The binder covered a mixed surface on a YgiT-type zinc finger protein: a strand bearing two phenylalanines, an acidic helix beside it, and loops offering hydrophobic side chains and exposed backbone, with a charged patch at one edge.

Target sequence: MKCPICEGDMERKKVPYTIGSVKLGTFEADVCSSCGEIFFTEKSSDAIDKNAKASGLWGLEKKGKIGYSGNSLIVRIPKKVAEFMKLKKGRGILIKPEDKKRLIIETE

The starting design, an 89-residue helical minibinder: NEYAPLRSFVLQYRSLLGERRAERLEDFLKGRISGREEIKKLIRDLEAFLKELREELKDPDISEERRRDIKKAIIIIEKFIEEQKKRLQ

Nothing was assayed, and every structure and effect on binding described here was predicted by a model.

The binder's first helix made the central contacts, with Ser8 and Gln12 hydrogen-bonding to the target strand and Leu11 lying against the acidic helix. Its second helix reached the target loop around Gly59, and its fourth lay against target Pro4, Ile5 and Glu37. Each candidate was made from the best design so far, the parent sequence, and compared with it.

The first candidate, L11N with Q12Y and E56D, made for a worse predicted binder. It could not be placed reliably, so only the old contacts offered clues. Binder Leu11 had packed against target Ser45, Ile48 and Trp58, Gln12 had bonded to the target's Ile38 backbone, and Glu56 had paired with target Arg102. Disturbing any of these could have been costly.

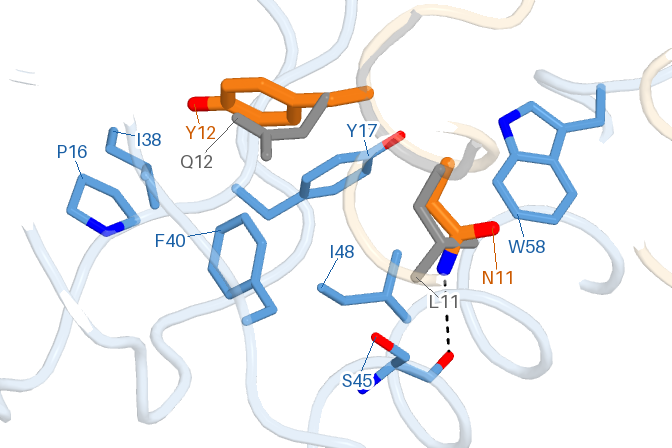
L11N and Q12Y, with old side chains gray, new ones orange, and target residues including Ile38, Phe40 and Trp58 blue. Here and below, any dashes link polar atoms that lie close in one sampled model; the discussion ignores those that don't recur across predictions.

According to the model, R7N with S63Q likely had little effect on binding. Binder Arg7 had formed salt bridges with target Glu42 and Asp46, which the shorter asparagine only grazed. Perhaps in compensation, binder Gln63 settled against target Glu98 and binder Lys30 picked up target Asp46. The parent sequence was kept.

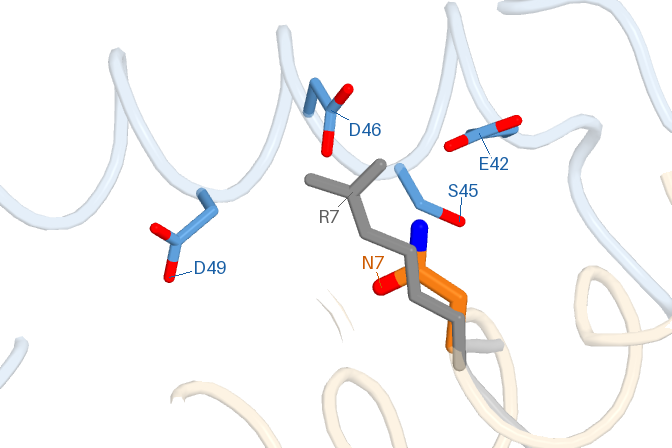
R7N beside target Glu42, Ser45, Asp46 and Asp49.

With S8K and K30R, the binder was predicted to grip far worse, and no dependable pose emerged. Binder Ser8 had sat against target Phe39 while bonding to the Phe40 backbone. A lysine probably could not fit so close to the strand, though its effect was not separated from that of K30R.

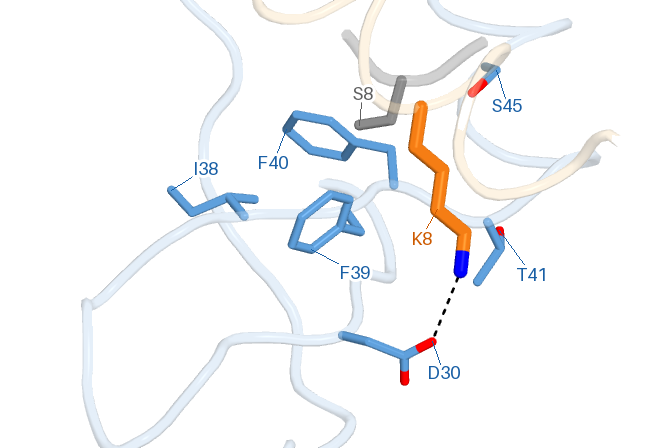
S8K among target Ile38, Phe39, Phe40 and Thr41.

Grafting L11A, E56L and I62Y onto the parent sequence improved its modelled grip. Binder Ala11 kept only the contact with target Ser45, while nearby Arg7 gained a hydrogen bond to that serine's backbone, suggesting that a smaller side chain let the helix seat better. Binder Leu56 gave up the salt bridge to target Arg102, and Tyr62 leaned on target Lys101. All three substitutions were carried forward.

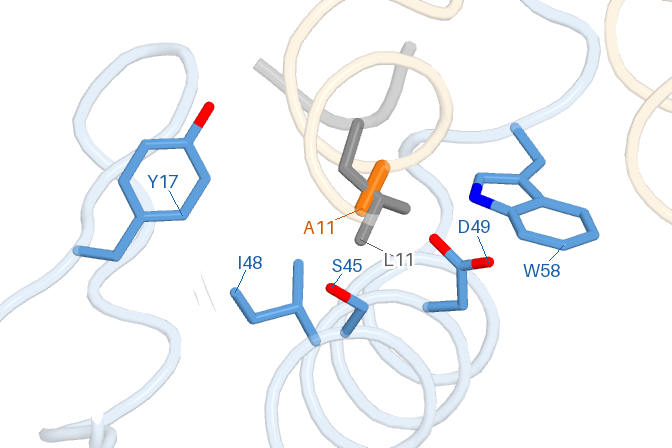
L11A facing target Tyr17, Ser45, Ile48 and Trp58.

Under R14L and R66M, computed binding was worse. Binder Leu14 still met target Trp58 and now touched Gly59, but binder Glu19 lost its hydrogen bond to that glycine's backbone. Position 66 of the binder moved from target Arg102 to Lys63. Removing the repulsion between arginines apparently did not make up for these rearrangements.

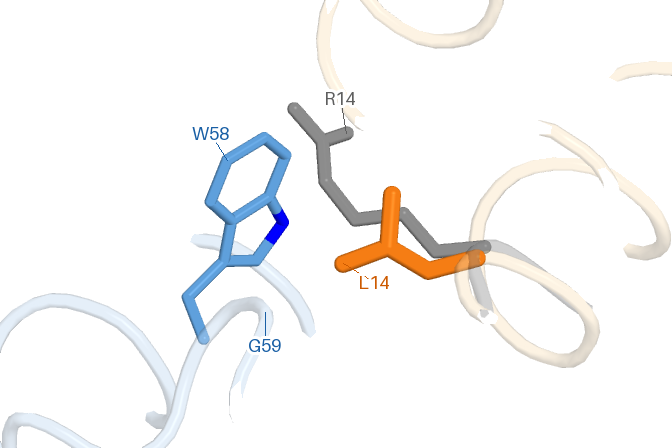
R14L next to target Trp58 and Gly59.

With P5D, R14M and K72R included, the binder was expected to fall far short of the parent sequence, and its position became uncertain. Binder Pro5 had rested on target Met1, Pro4 and Phe39, a nonpolar patch unlikely to welcome a carboxylate. The other substitutions altered the partners of target Trp58 and Glu37, so the blame may have been shared.

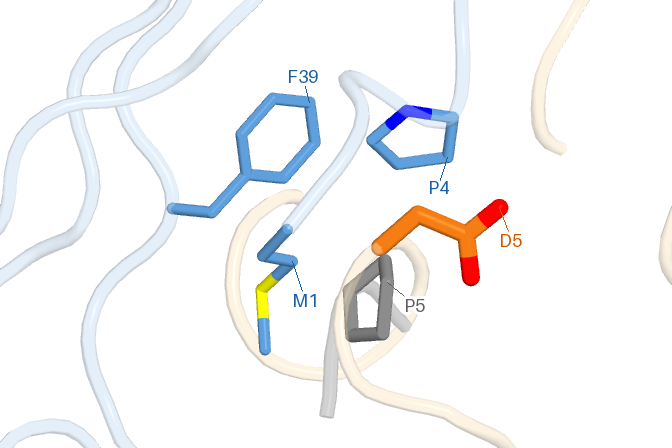
P5D by target Met1, Pro4 and Phe39.

P5E with Q12I made for a far worse binder in the model, again without a trustworthy pose. Glutamate brought a charge to the same nonpolar patch. Binder Gln12 had lain against target Tyr17 and Phe40 and bonded to the Ile38 backbone, a bond that an isoleucine side chain cannot make.

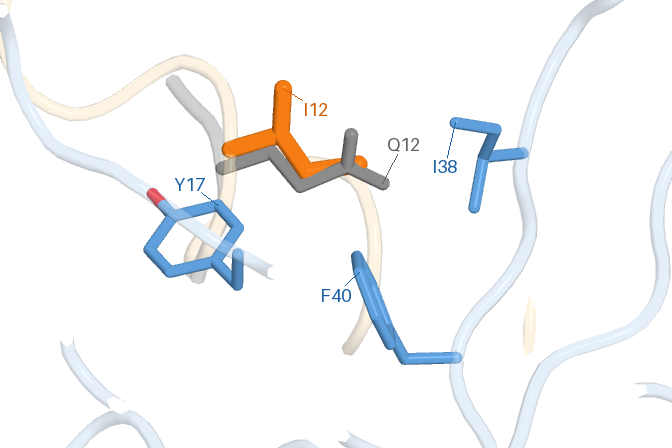
Q12I alongside target Tyr17, Ile38 and Phe40.

The model indicated that D61L, E65Y and R66F likely diminished binding greatly. Binder Asp61 had contacted target Lys100 and Lys101, forming a salt bridge with the former, while binder Glu65 and Arg66 lay near target Glu98 and Arg102. No clear pose resulted, but three bulky, uncharged side chains plausibly suited this charged edge poorly.

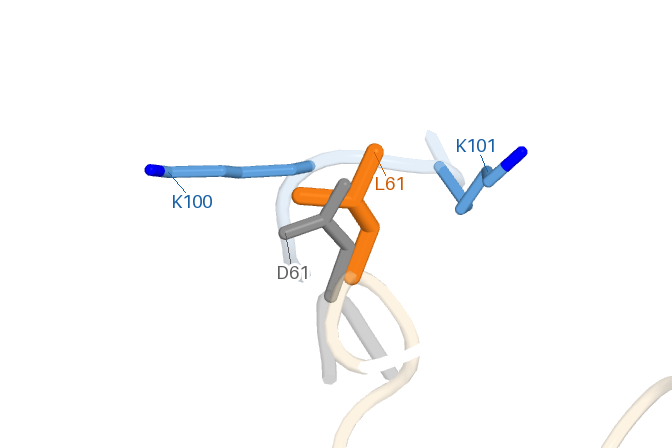
D61L near target Lys100 and Lys101.

With R14E and D61E, the predicted grip was far worse. Binder Glu61 kept the aspartate's charge but lost hold of both target lysines, and the salt bridge from binder Asp59 to target Lys101 went too. Binder Glu14 still touched target Trp58, although its reversed charge may have been unwelcome near the target's own Glu61.

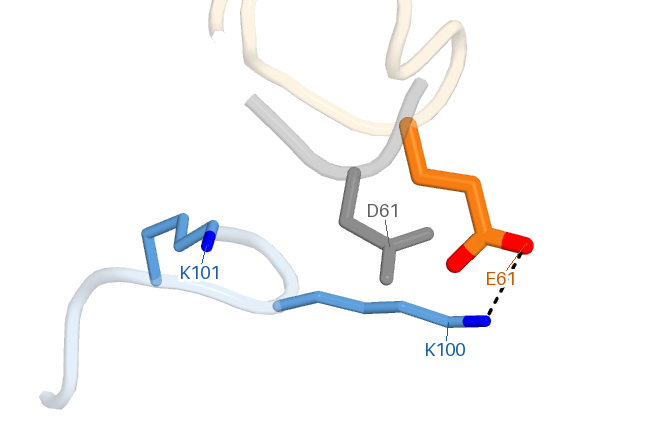
D61E with target Lys100 and Lys101.

Introducing S8E and Q12R greatly loosened the computed grip and left no reliable placement. The original binder residues had both packed against target Phe40 and hydrogen-bonded to the strand's backbone. Such bonds depend on precise reach, which longer, charged side chains probably could not reproduce.

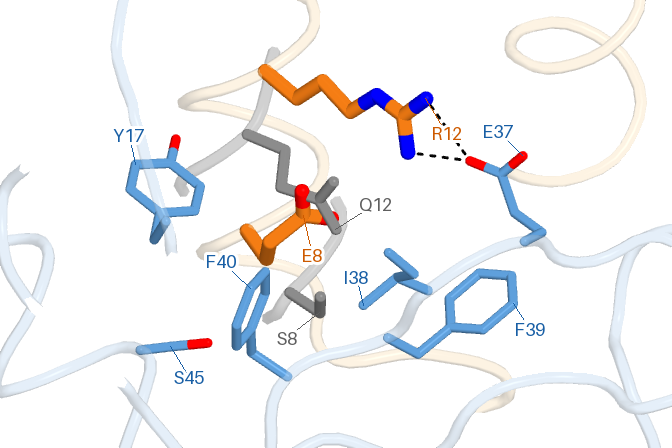
S8E and Q12R along target Glu37, Ile38, Phe39 and Phe40.

Under A11K and R14H, predicted binding was far worse, and the model could not settle on a pose. Lysine may have crowded the spot where binder Ala11 met target Ser45, while histidine may have fitted against target Trp58 less well than the flexible arginine had.

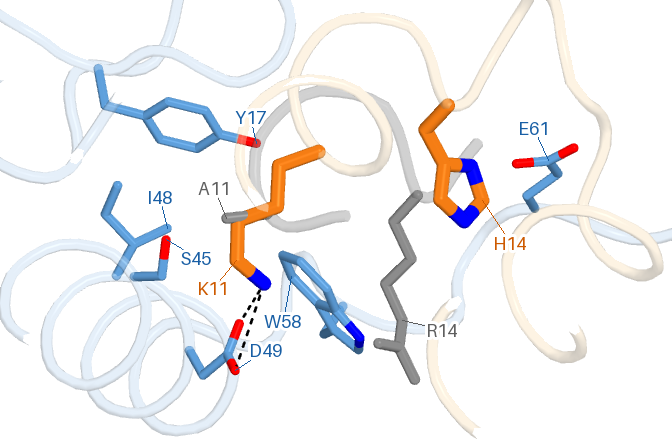
A11K and R14H near target Ser45, Ile48, Trp58 and Glu61.

Carrying L56E and Y62I, the binder was expected to outbind the parent sequence, and it became the new parent. Binder Glu56 recovered its salt bridge with target Arg102, and binder Glu19 regained its backbone hydrogen bond to target Glu61, although several contacts with the target lysines were lost. These two reversions left L11A as the only difference from the start, so the alanine accounted for the earlier gain.

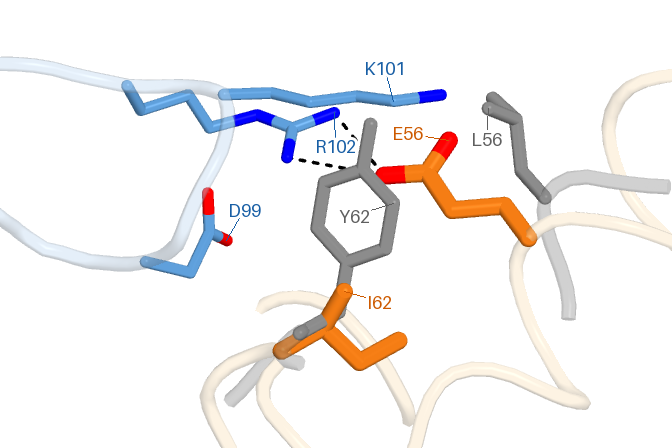
Y62I and L56E beside target Asp99, Lys101 and Arg102.

A11I with R14V made for a far worse predicted binder. Binder Ile11 added a contact with target Ile48, and Val14 stayed on target Trp58. However, binder Arg7 and Glu19 lost their bonds to the backbone of target Ser45 and Gly59, respectively. Two beta-branched residues, which sit less comfortably in a helix, may have shifted its seating.

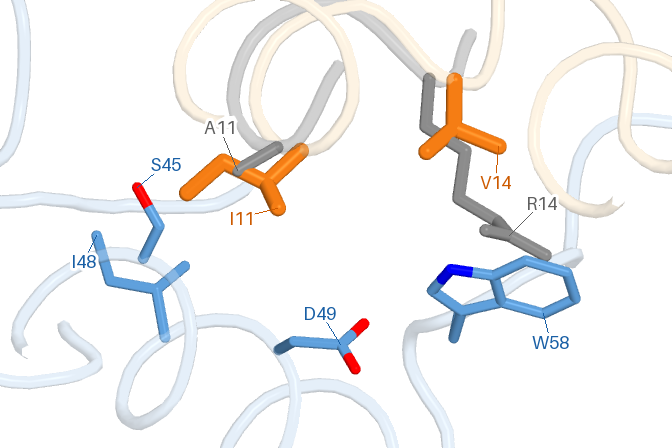
A11I and R14V opposite target Ser45, Ile48, Asp49 and Trp58.

By the model's account, P5A, V10L and I75V likely diminished binding. Binder Ala5 and Val75 still touched target Pro4 and Ile5, respectively, and binder position 10 remained without a lasting contact. Thinner hydrophobic packing, or the lost salt bridge between binder Lys30 and target Asp46, might have contributed, but the contacts gave no clear explanation.

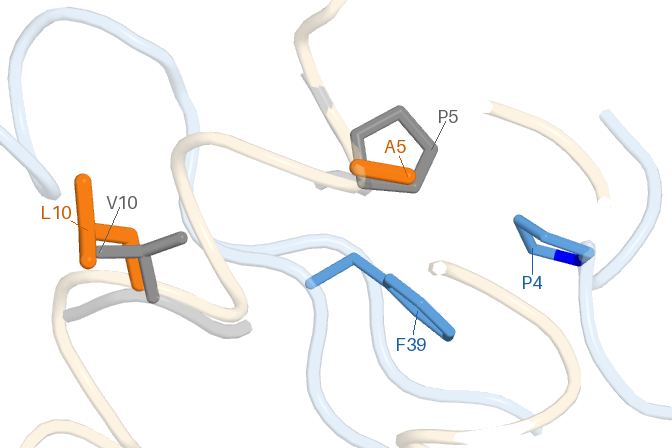
P5A and V10L with target Pro4 and Phe39.

With N1Y and K40E, the binder gripped better in the prediction, and both substitutions were kept. Binder Asn1 had hydrogen-bonded to target Glu42, whereas the tyrosine found no consistent partner. Binder position 40 had none before or after, so the contacts did not explain this gain.

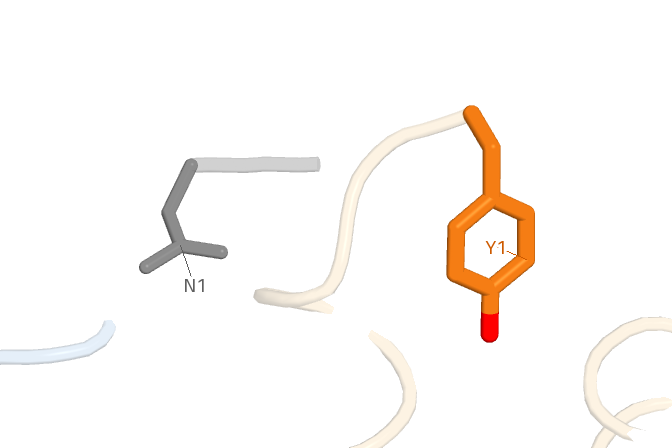
N1Y, with the old binder laid onto the new pose and no target residue close enough to draw.

Adding A4E, R14H and E19S to the parent sequence sharply loosened its modelled grip. Binder Glu19 had bonded to the backbone of target Gly59 and Leu60, but serine retained only the main-chain bond to target Glu61. Binder Glu4 gained contacts with target Thr41 and Glu42 while approaching the like-charged Asp30, and binder His14 remained on target Trp58. The lost loop bonds and new repulsion were both plausible causes.

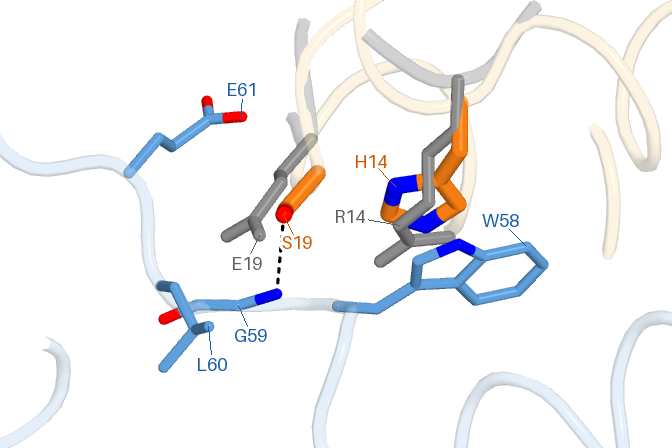
E19S and R14H by target Trp58, Gly59, Leu60 and Glu61.

The best design therefore carried N1Y, L11A and K40E. It was predicted to bind far better than the starting design, with a confidently modelled interface.

Its sequence: YEYAPLRSFVAQYRSLLGERRAERLEDFLKGRISGREEIEKLIRDLEAFLKELREELKDPDISEERRRDIKKAIIIIEKFIEEQKKRLQ

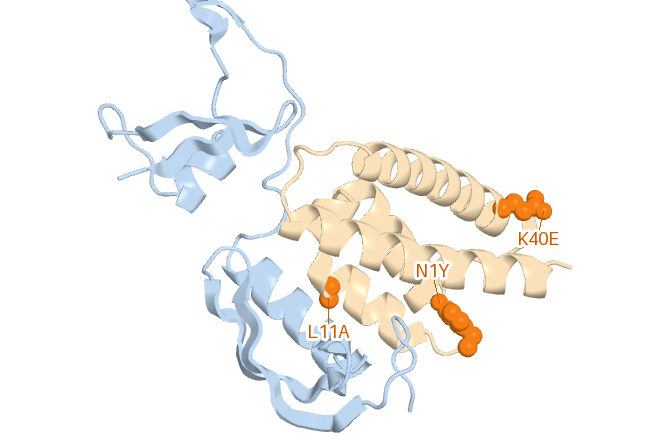
The whole final complex, with the target pale blue, the binder pale orange, and the side chains changed by N1Y, L11A and K40E as orange spheres.

Overall, the predictions favored a closely seated first helix: binder Pro5 on target Pro4 and Phe39, binder Ser8 and Gln12 bonding to the strand backbone, a small binder Ala11 against target Ser45, and binder Arg14 on target Trp58. Around this core, the best design used Glu19 to hold the target's Gly59 loop, Ile75 and Ile76 to cover target Ile5, and Glu56 and Lys72 to pair with target Arg102 and Glu37.

Only the alanine's benefit was isolated, so the other preferences remained inferences from grouped substitutions. On the binder, the predictions argued against acids at position 5, long charged side chains at 8, bulk at 11, replacing Gln12 or Arg14, shortening Glu19, and facing the target's charged edge with a cluster of hydrophobic residues. They appeared to favor a close fit and hydrogen bonds to the target's backbone over extra side-chain contact.